Minibinder design against the Tir chaperone family protein CesT

Target, Pseudomonas CesT (possibly a single domain): MMDSQAVDTQAFLDAFMTLMQECAMPLFEEARTYAQGAGLEVRLELHGAEKASPGLCLLVNYPDGQLEHGFNSCCITAEPSLQKVLHEDFYSDSNQRRVQRGKLASINQMVLHTRLATFFQTAFGLQPDYIAKQHPTGFW

Starting binder, 64 residues: QLRLFALDLKGYKILNFDDFSFNDDDDDDDDYFFVATFTAKDEKGNIYSFRGYFYGDKVIFELQ

Computed backbone of the complex, before any changes:
Amino acid sequence: MMDSQAVDTQAFLDAFMTLMQECAMPLFEEARTYAQGAGLEVRLELHGAEKASPGLCLLVNYPDGQLEHGFNSCCITAEPSLQKVLHEDFYSDSNQRRVQRGKLASINQMVLHTRLATFFQTAFGLQPDYIAKQHPTGFW
Amino acid sequence: QLRLFALDLKGYKILNFDDFSFNDDDDDDDDYFFVATFTAKDEKGNIYSFRGYFYGDKVIFELQ
């Protein structure tokens, strides 16, 4: 028999993983396709609920993978004990890492497109037009 | 003084997002959970800075 906190933690993880599969994954797949079309090296990693840091990470590097450049990352991971989401961006060239805690509701298209647009601009100076095309009437 | 209005981005094109942050405070369900600053251009080419506060069911834009 699980106590009330253990039940709440499992319910959070189930909801989080559903959002990863149904909301975040399609958006990150679009980002992977965009990055590949721009000639970048890209990996998309989904970590299951059983992992220490469940979630989704997009890793992107310059096209030749030169030794002086590393992967930049845009990640969404769970902090199940606090029922929070961790939004993490890492920029290899500047060694800048930003981790921000959000509610489960922060996993939505507008937030994730904002994060992805910022990520591609900051890491590579790119403007992903595919994001702008999906918001012709503004924010939802 | 702050100027607040709802903006659906009709007539504006977002040029870039400058920053964003999250509000994770569970004690105020009526507060925003996400805020972003961005630069946008109107149909005449004028460039503006906006801040958007997201409340789940609405977004309120503030001209900077």

The site spans a helical face of the target (S106, M110, V111, T114, R115, A117, T118), neighbouring strands (K84, H87, R98, Q100 to G102) and a loop carrying F139. The binder's first strand lays F17, F20 and F22 across it, with F33 and F34 alongside on the second strand. All structures here are models, so every effect on binding is a prediction rather than a measurement. Each round is compared with the reference, the best design so far, and all mutations are in the binder.

Round 1. F17Y, F20H and S21D together rank far worse. Y17 gives up the phenylalanine's packing on target T114 and F139, moving to T118 and W140. H20 keeps the old contacts, and D21 gains a salt bridge to target R98. More polar rings may suit this face poorly, though neither is tested alone.

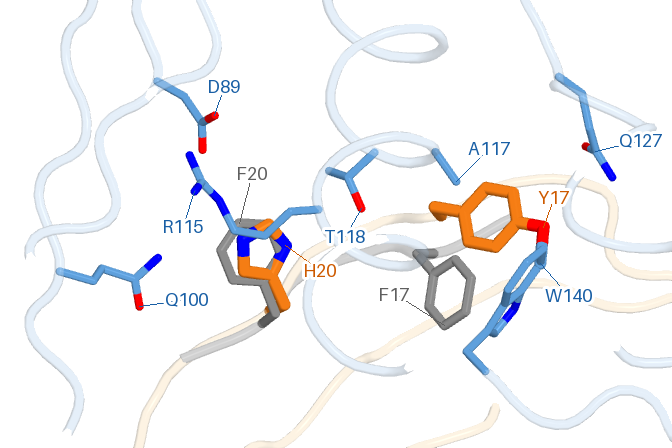
F17Y and F20H near target R115, A117, T118 and W140, with old side chains gray, new ones orange and target residues blue. In every panel, a dashed line is a polar contact in that particular model; the text goes by what most predictions agree on, which may be fewer bonds.

Round 2. With D8S, L9F and D26E, predicted binding is much weaker, and the model cannot place the binder reliably. In the reference, L9 rests on target G138 and F139, D26 pairs with target K84, and D8 has no stable partner. Larger side chains might disturb either loop contact.

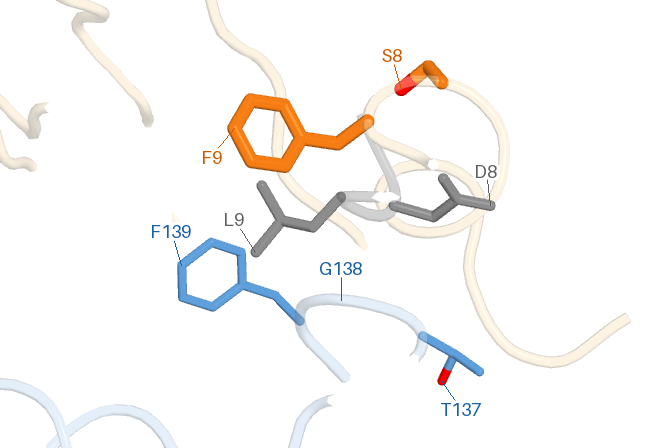
L9F and D8S, overlaid on the earlier pose, near target T137, G138 and F139.

Round 3. K10H, F22Q and F34W come out far behind in the prediction, with no dependable pose. Reference F22 sits among target H87, Q100, G102, S106 and V111, where polar glutamine plausibly fits badly. Tryptophan may crowd the place F34 holds against target M110, V111 and T114. K10 only grazes the target.

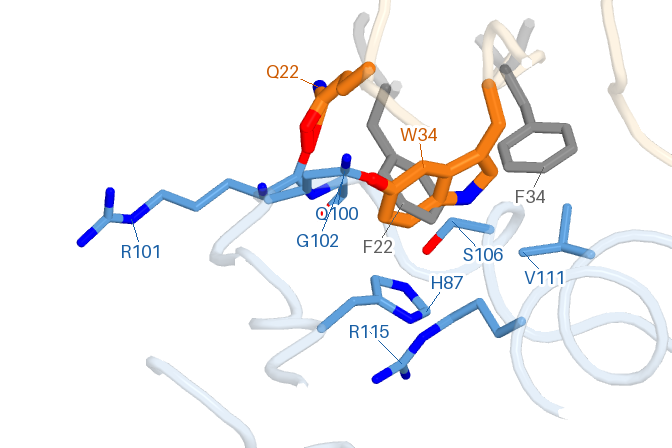
F22Q and F34W with target H87, Q100, S106, V111 and R115.

Round 4. L9Y, L15T and D24E are predicted to be strongly deleterious, and the binding mode becomes uncertain. They alter the leucine on target F139, a marginal contact with Q127, and the aspartate lying against K84, R101 and G102. Which matters most is unclear.

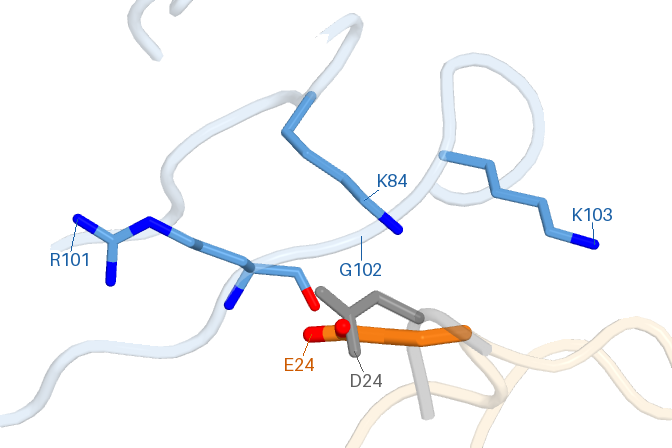
D24E beside target K84, R101, G102 and K103.

Round 5. F17W with F33L ranks better and becomes the reference. W17 keeps target T114, A117 and F139, adds T118, Q121 and W140, and makes a backbone hydrogen bond to Q121, which binder N16 now also bonds to. L33 trades target S106 for K103 and A105. The broad indole, bridging helix and loop, is the likelier source of the gain, although the mutations are not separated.

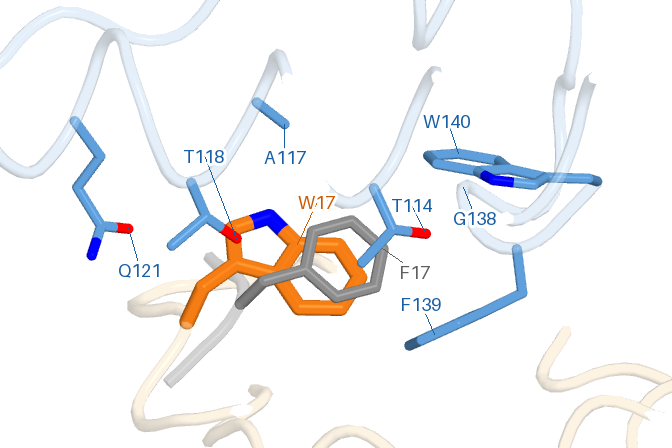
F17W among target T114, A117, T118, Q121, F139 and W140.

Round 6. D19Q and F22L are predicted to diminish binding sharply. Uncharged Q19 loses the salt bridge to target R98. L22 keeps its backbone bond to Q100 but no longer reaches G102 or R115, and the pose shifts. Either the lost charge pair or the shorter side chain could be responsible.

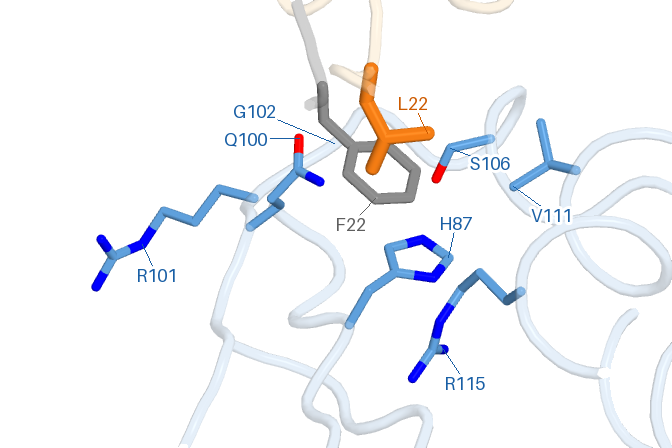
F22L near target H87, Q100, G102, V111 and R115.

Round 7. The set L9F, I14V, D26F and F34S ranks far worse and yields no trustworthy pose. Both L9 and I14 pack on target F139 in the reference. Phenylalanine cannot reproduce the salt bridge from D26 to target K84, and small, polar serine would probably leave V111 and T114 poorly covered.

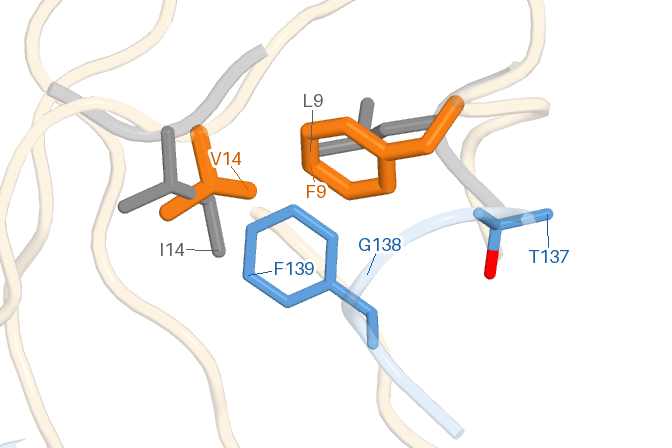
L9F and I14V, superposed on the earlier pose, near target T137, G138 and F139.

Round 8. L15I and G56D leave predicted binding much weaker and the placement unresolved. Reference L15 bonds to target Q127 through its backbone, and G56 only brushes N108 and M110. These contacts do not explain so large a drop.

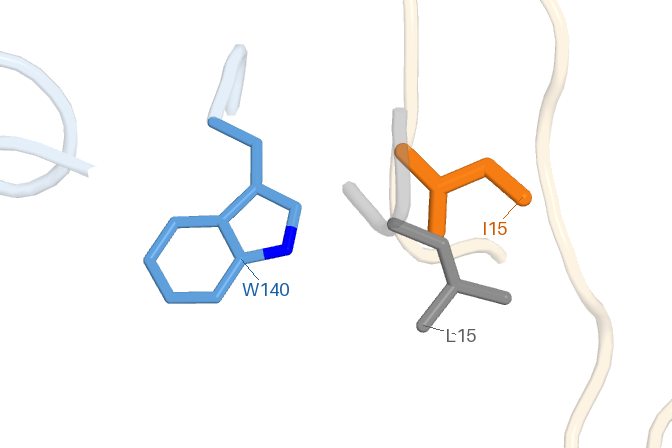
L15I with target W140.

Round 9. D8Y, D25E and G56F fall far behind in the prediction, again without a reliable pose. In the reference, D8 packs on target T137 and the backbone of D25 bonds to K103. Bulky rings in two loops may strain the fit, but the cause is uncertain.

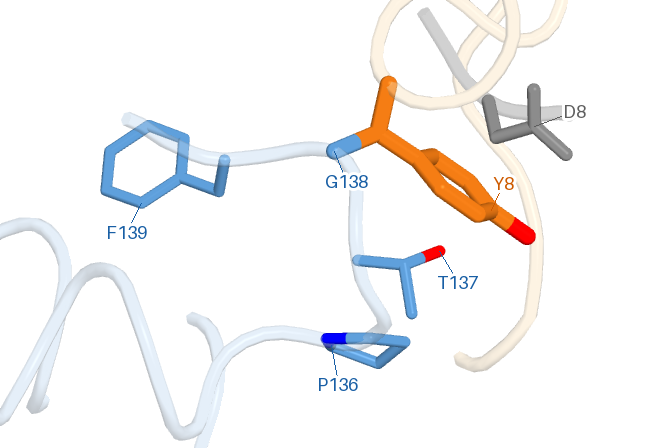
D8Y beside target P136, T137, G138 and F139.

Round 10. L15H, W17S, D24W and L33M are predicted to be highly deleterious, and no clear binding mode emerges. Serine cannot span the surface W17 covers from target T114 to W140, which makes it a leading suspect. Tryptophan also puts a large, uncharged ring where D24 meets target K84 and R101.

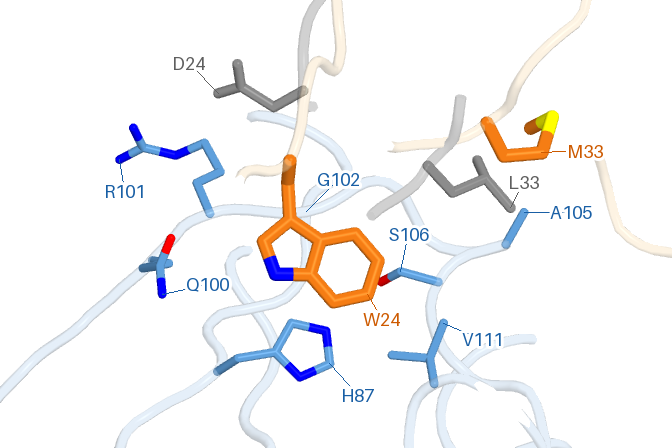
D24W and L33M, laid onto the earlier pose, near target R101, G102, A105 and S106.

Round 11. Y12W, D25K and F34M are predicted to boost binding, and all enter the reference. M34 packs on target V111 and T114 as phenylalanine did, while binder F54 now reaches both and L33 gains S106. Flexible methionine may let its neighbours settle closer. K25 keeps the backbone bond to target K103 despite the reversed charge, and W12 stays peripheral.

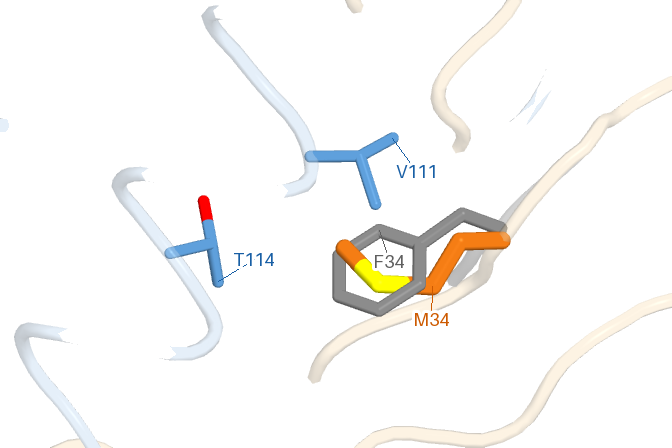
F34M against target V111 and T114.

Round 12. F5T, A6L, I14V and G56E come out ahead in the prediction and are carried forward. Where alanine hardly made contact, L6 packs on target F139 and W140. V14 adds W140 to its packing and forms a backbone-to-backbone hydrogen bond with F139. T5 stays clear of the target and E56 only skims it, so a closer nonpolar fit around the aromatic loop is the likely explanation.

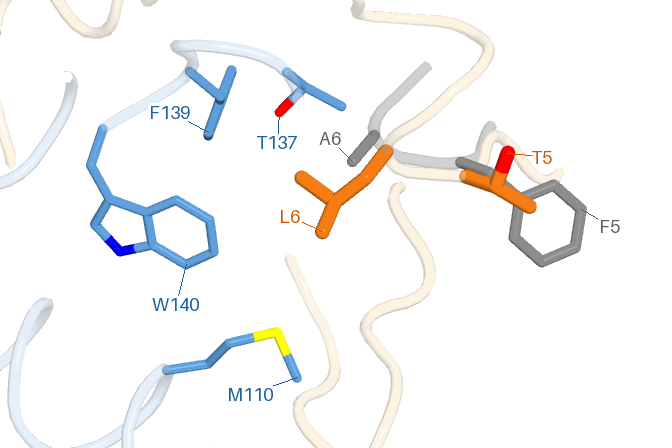
A6L and F5T with target M110, T137, F139 and W140.

Round 13. W12Q with W17F ranks far worse, and the binder adopts a different pose. F17 lies on target G138 and F139, having lost the tryptophan's contacts with T114, A117, T118, Q121 and W140. Position 12 is marginal before and after, which points to W17 as an anchor.

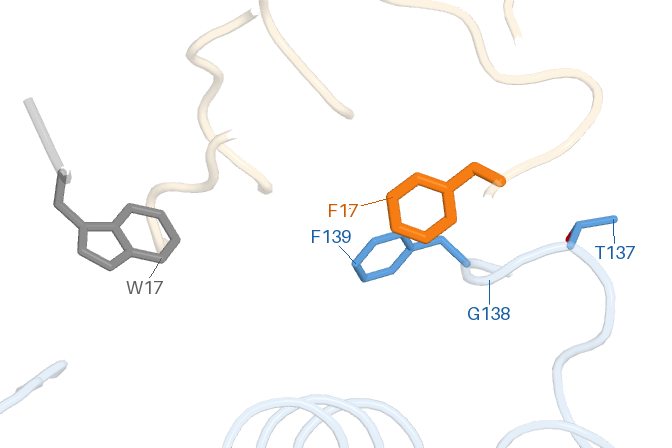
W17F near target T137, G138 and F139, with the old binder laid onto the new pose.

Round 14. K10E, F22M, K25Q and E56K are predicted to be neutral, so the reference stays. M22 loses target S106 but holds H87, Q100, V111 and R115, suggesting that a long nonpolar chain can stand in for the ring. E10 still packs on target T137, Q25 retains the backbone bond to K103, and K56 remains at the edge.

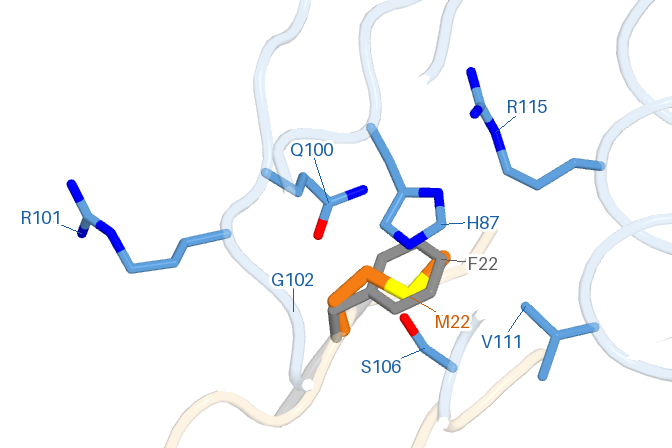
F22M among target H87, Q100, S106, V111 and R115.

Round 15. N16R, F20L, S21D and E56K rank level with the reference and are not kept. L20 preserves the backbone bonds to target R98 and Q100 and the packing on R115 and T118, and adds T114, so a ring seems unnecessary here. R16 loses the hydrogen bond to target Q121. D21 forms no salt bridge this time, and K56 makes little contact.

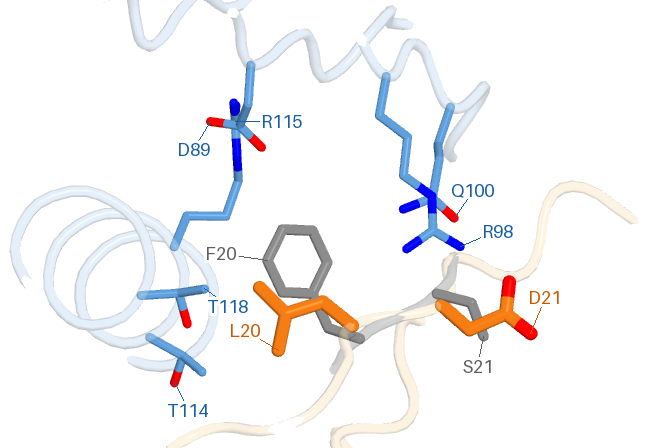
F20L and S21D near target R98, Q100, T114, R115 and T118.

Round 16. D30E and K58G leave predicted binding about the same, and the reference is unchanged. Position 30 stays away from the target, and position 58 only brushes M110 either way. New packing by binder A40 on target F139 and binder V59 on M110 brings no evident gain.

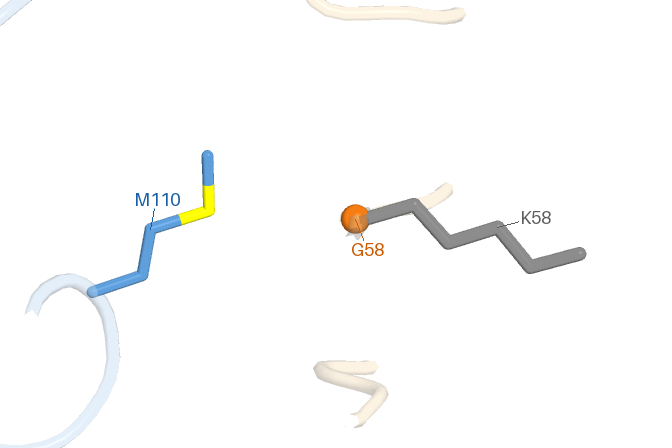
K58G beside target M110.

Round 17. S21T, N23D and M34F rank far worse, with no convincing pose. Reference S21 and N23 make only light contact with the target, while M34 packs on V111 and T114. Earlier designs accommodate F34, so any crowding would depend on the changes made since, and the two first-strand mutations may contribute.

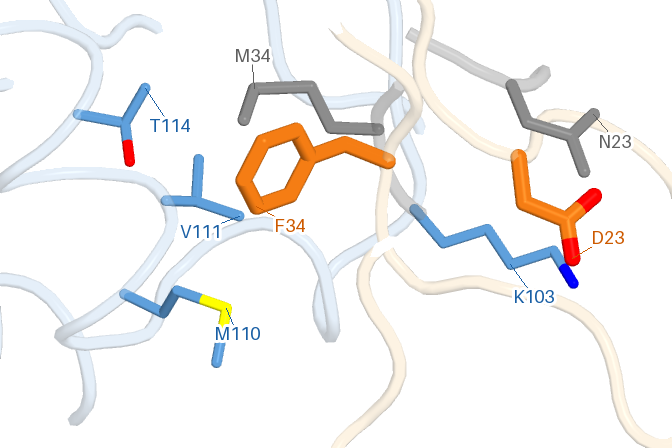
M34F and N23D near target K103, M110, V111 and T114.

The best design overall comes from round 12. It ranks far better than the start, has a confidently modelled interface, and carries F5T, A6L, Y12W, I14V, F17W, D25K, F33L, F34M and G56E.

Final binder: QLRLTLLDLKGWKVLNWDDFSFNDKDDDDDDYLMVATFTAKDEKGNIYSFRGYFYEDKVIFELQ

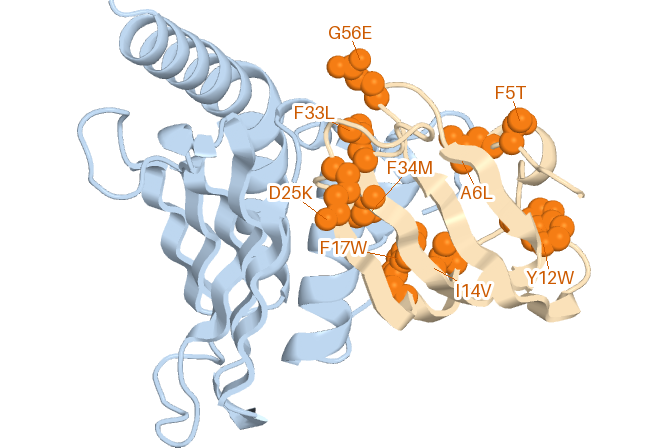
The final complex, with the target pale blue, the binder pale orange and side chains that differ from the start as orange spheres.

The predictions favor a binder whose first strand combines backbone hydrogen bonds with well-fitted nonpolar side chains. Tryptophan is preferred at 17, between target T114, A117, T118 and W140. Position 22 suits phenylalanine or methionine, long enough to reach target R115, and position 20 suits phenylalanine or leucine. Aliphatic L6, L9 and V14 cover the target's F139 and W140 loop, while L33, M34 and F54 cover the stretch from K103 to T114. Acidic D19 and D26 pair with target R98 and K84.

Binder positions 10, 25, 30, 56 and 58 accept some changes of charge or size. The predictions argue against shrinking W17, placing polar residues at 20, 22 or 34, putting rings at 9, enlarging D24, or removing the salt bridges. Each of these cautions is an inference from mutations made in combination.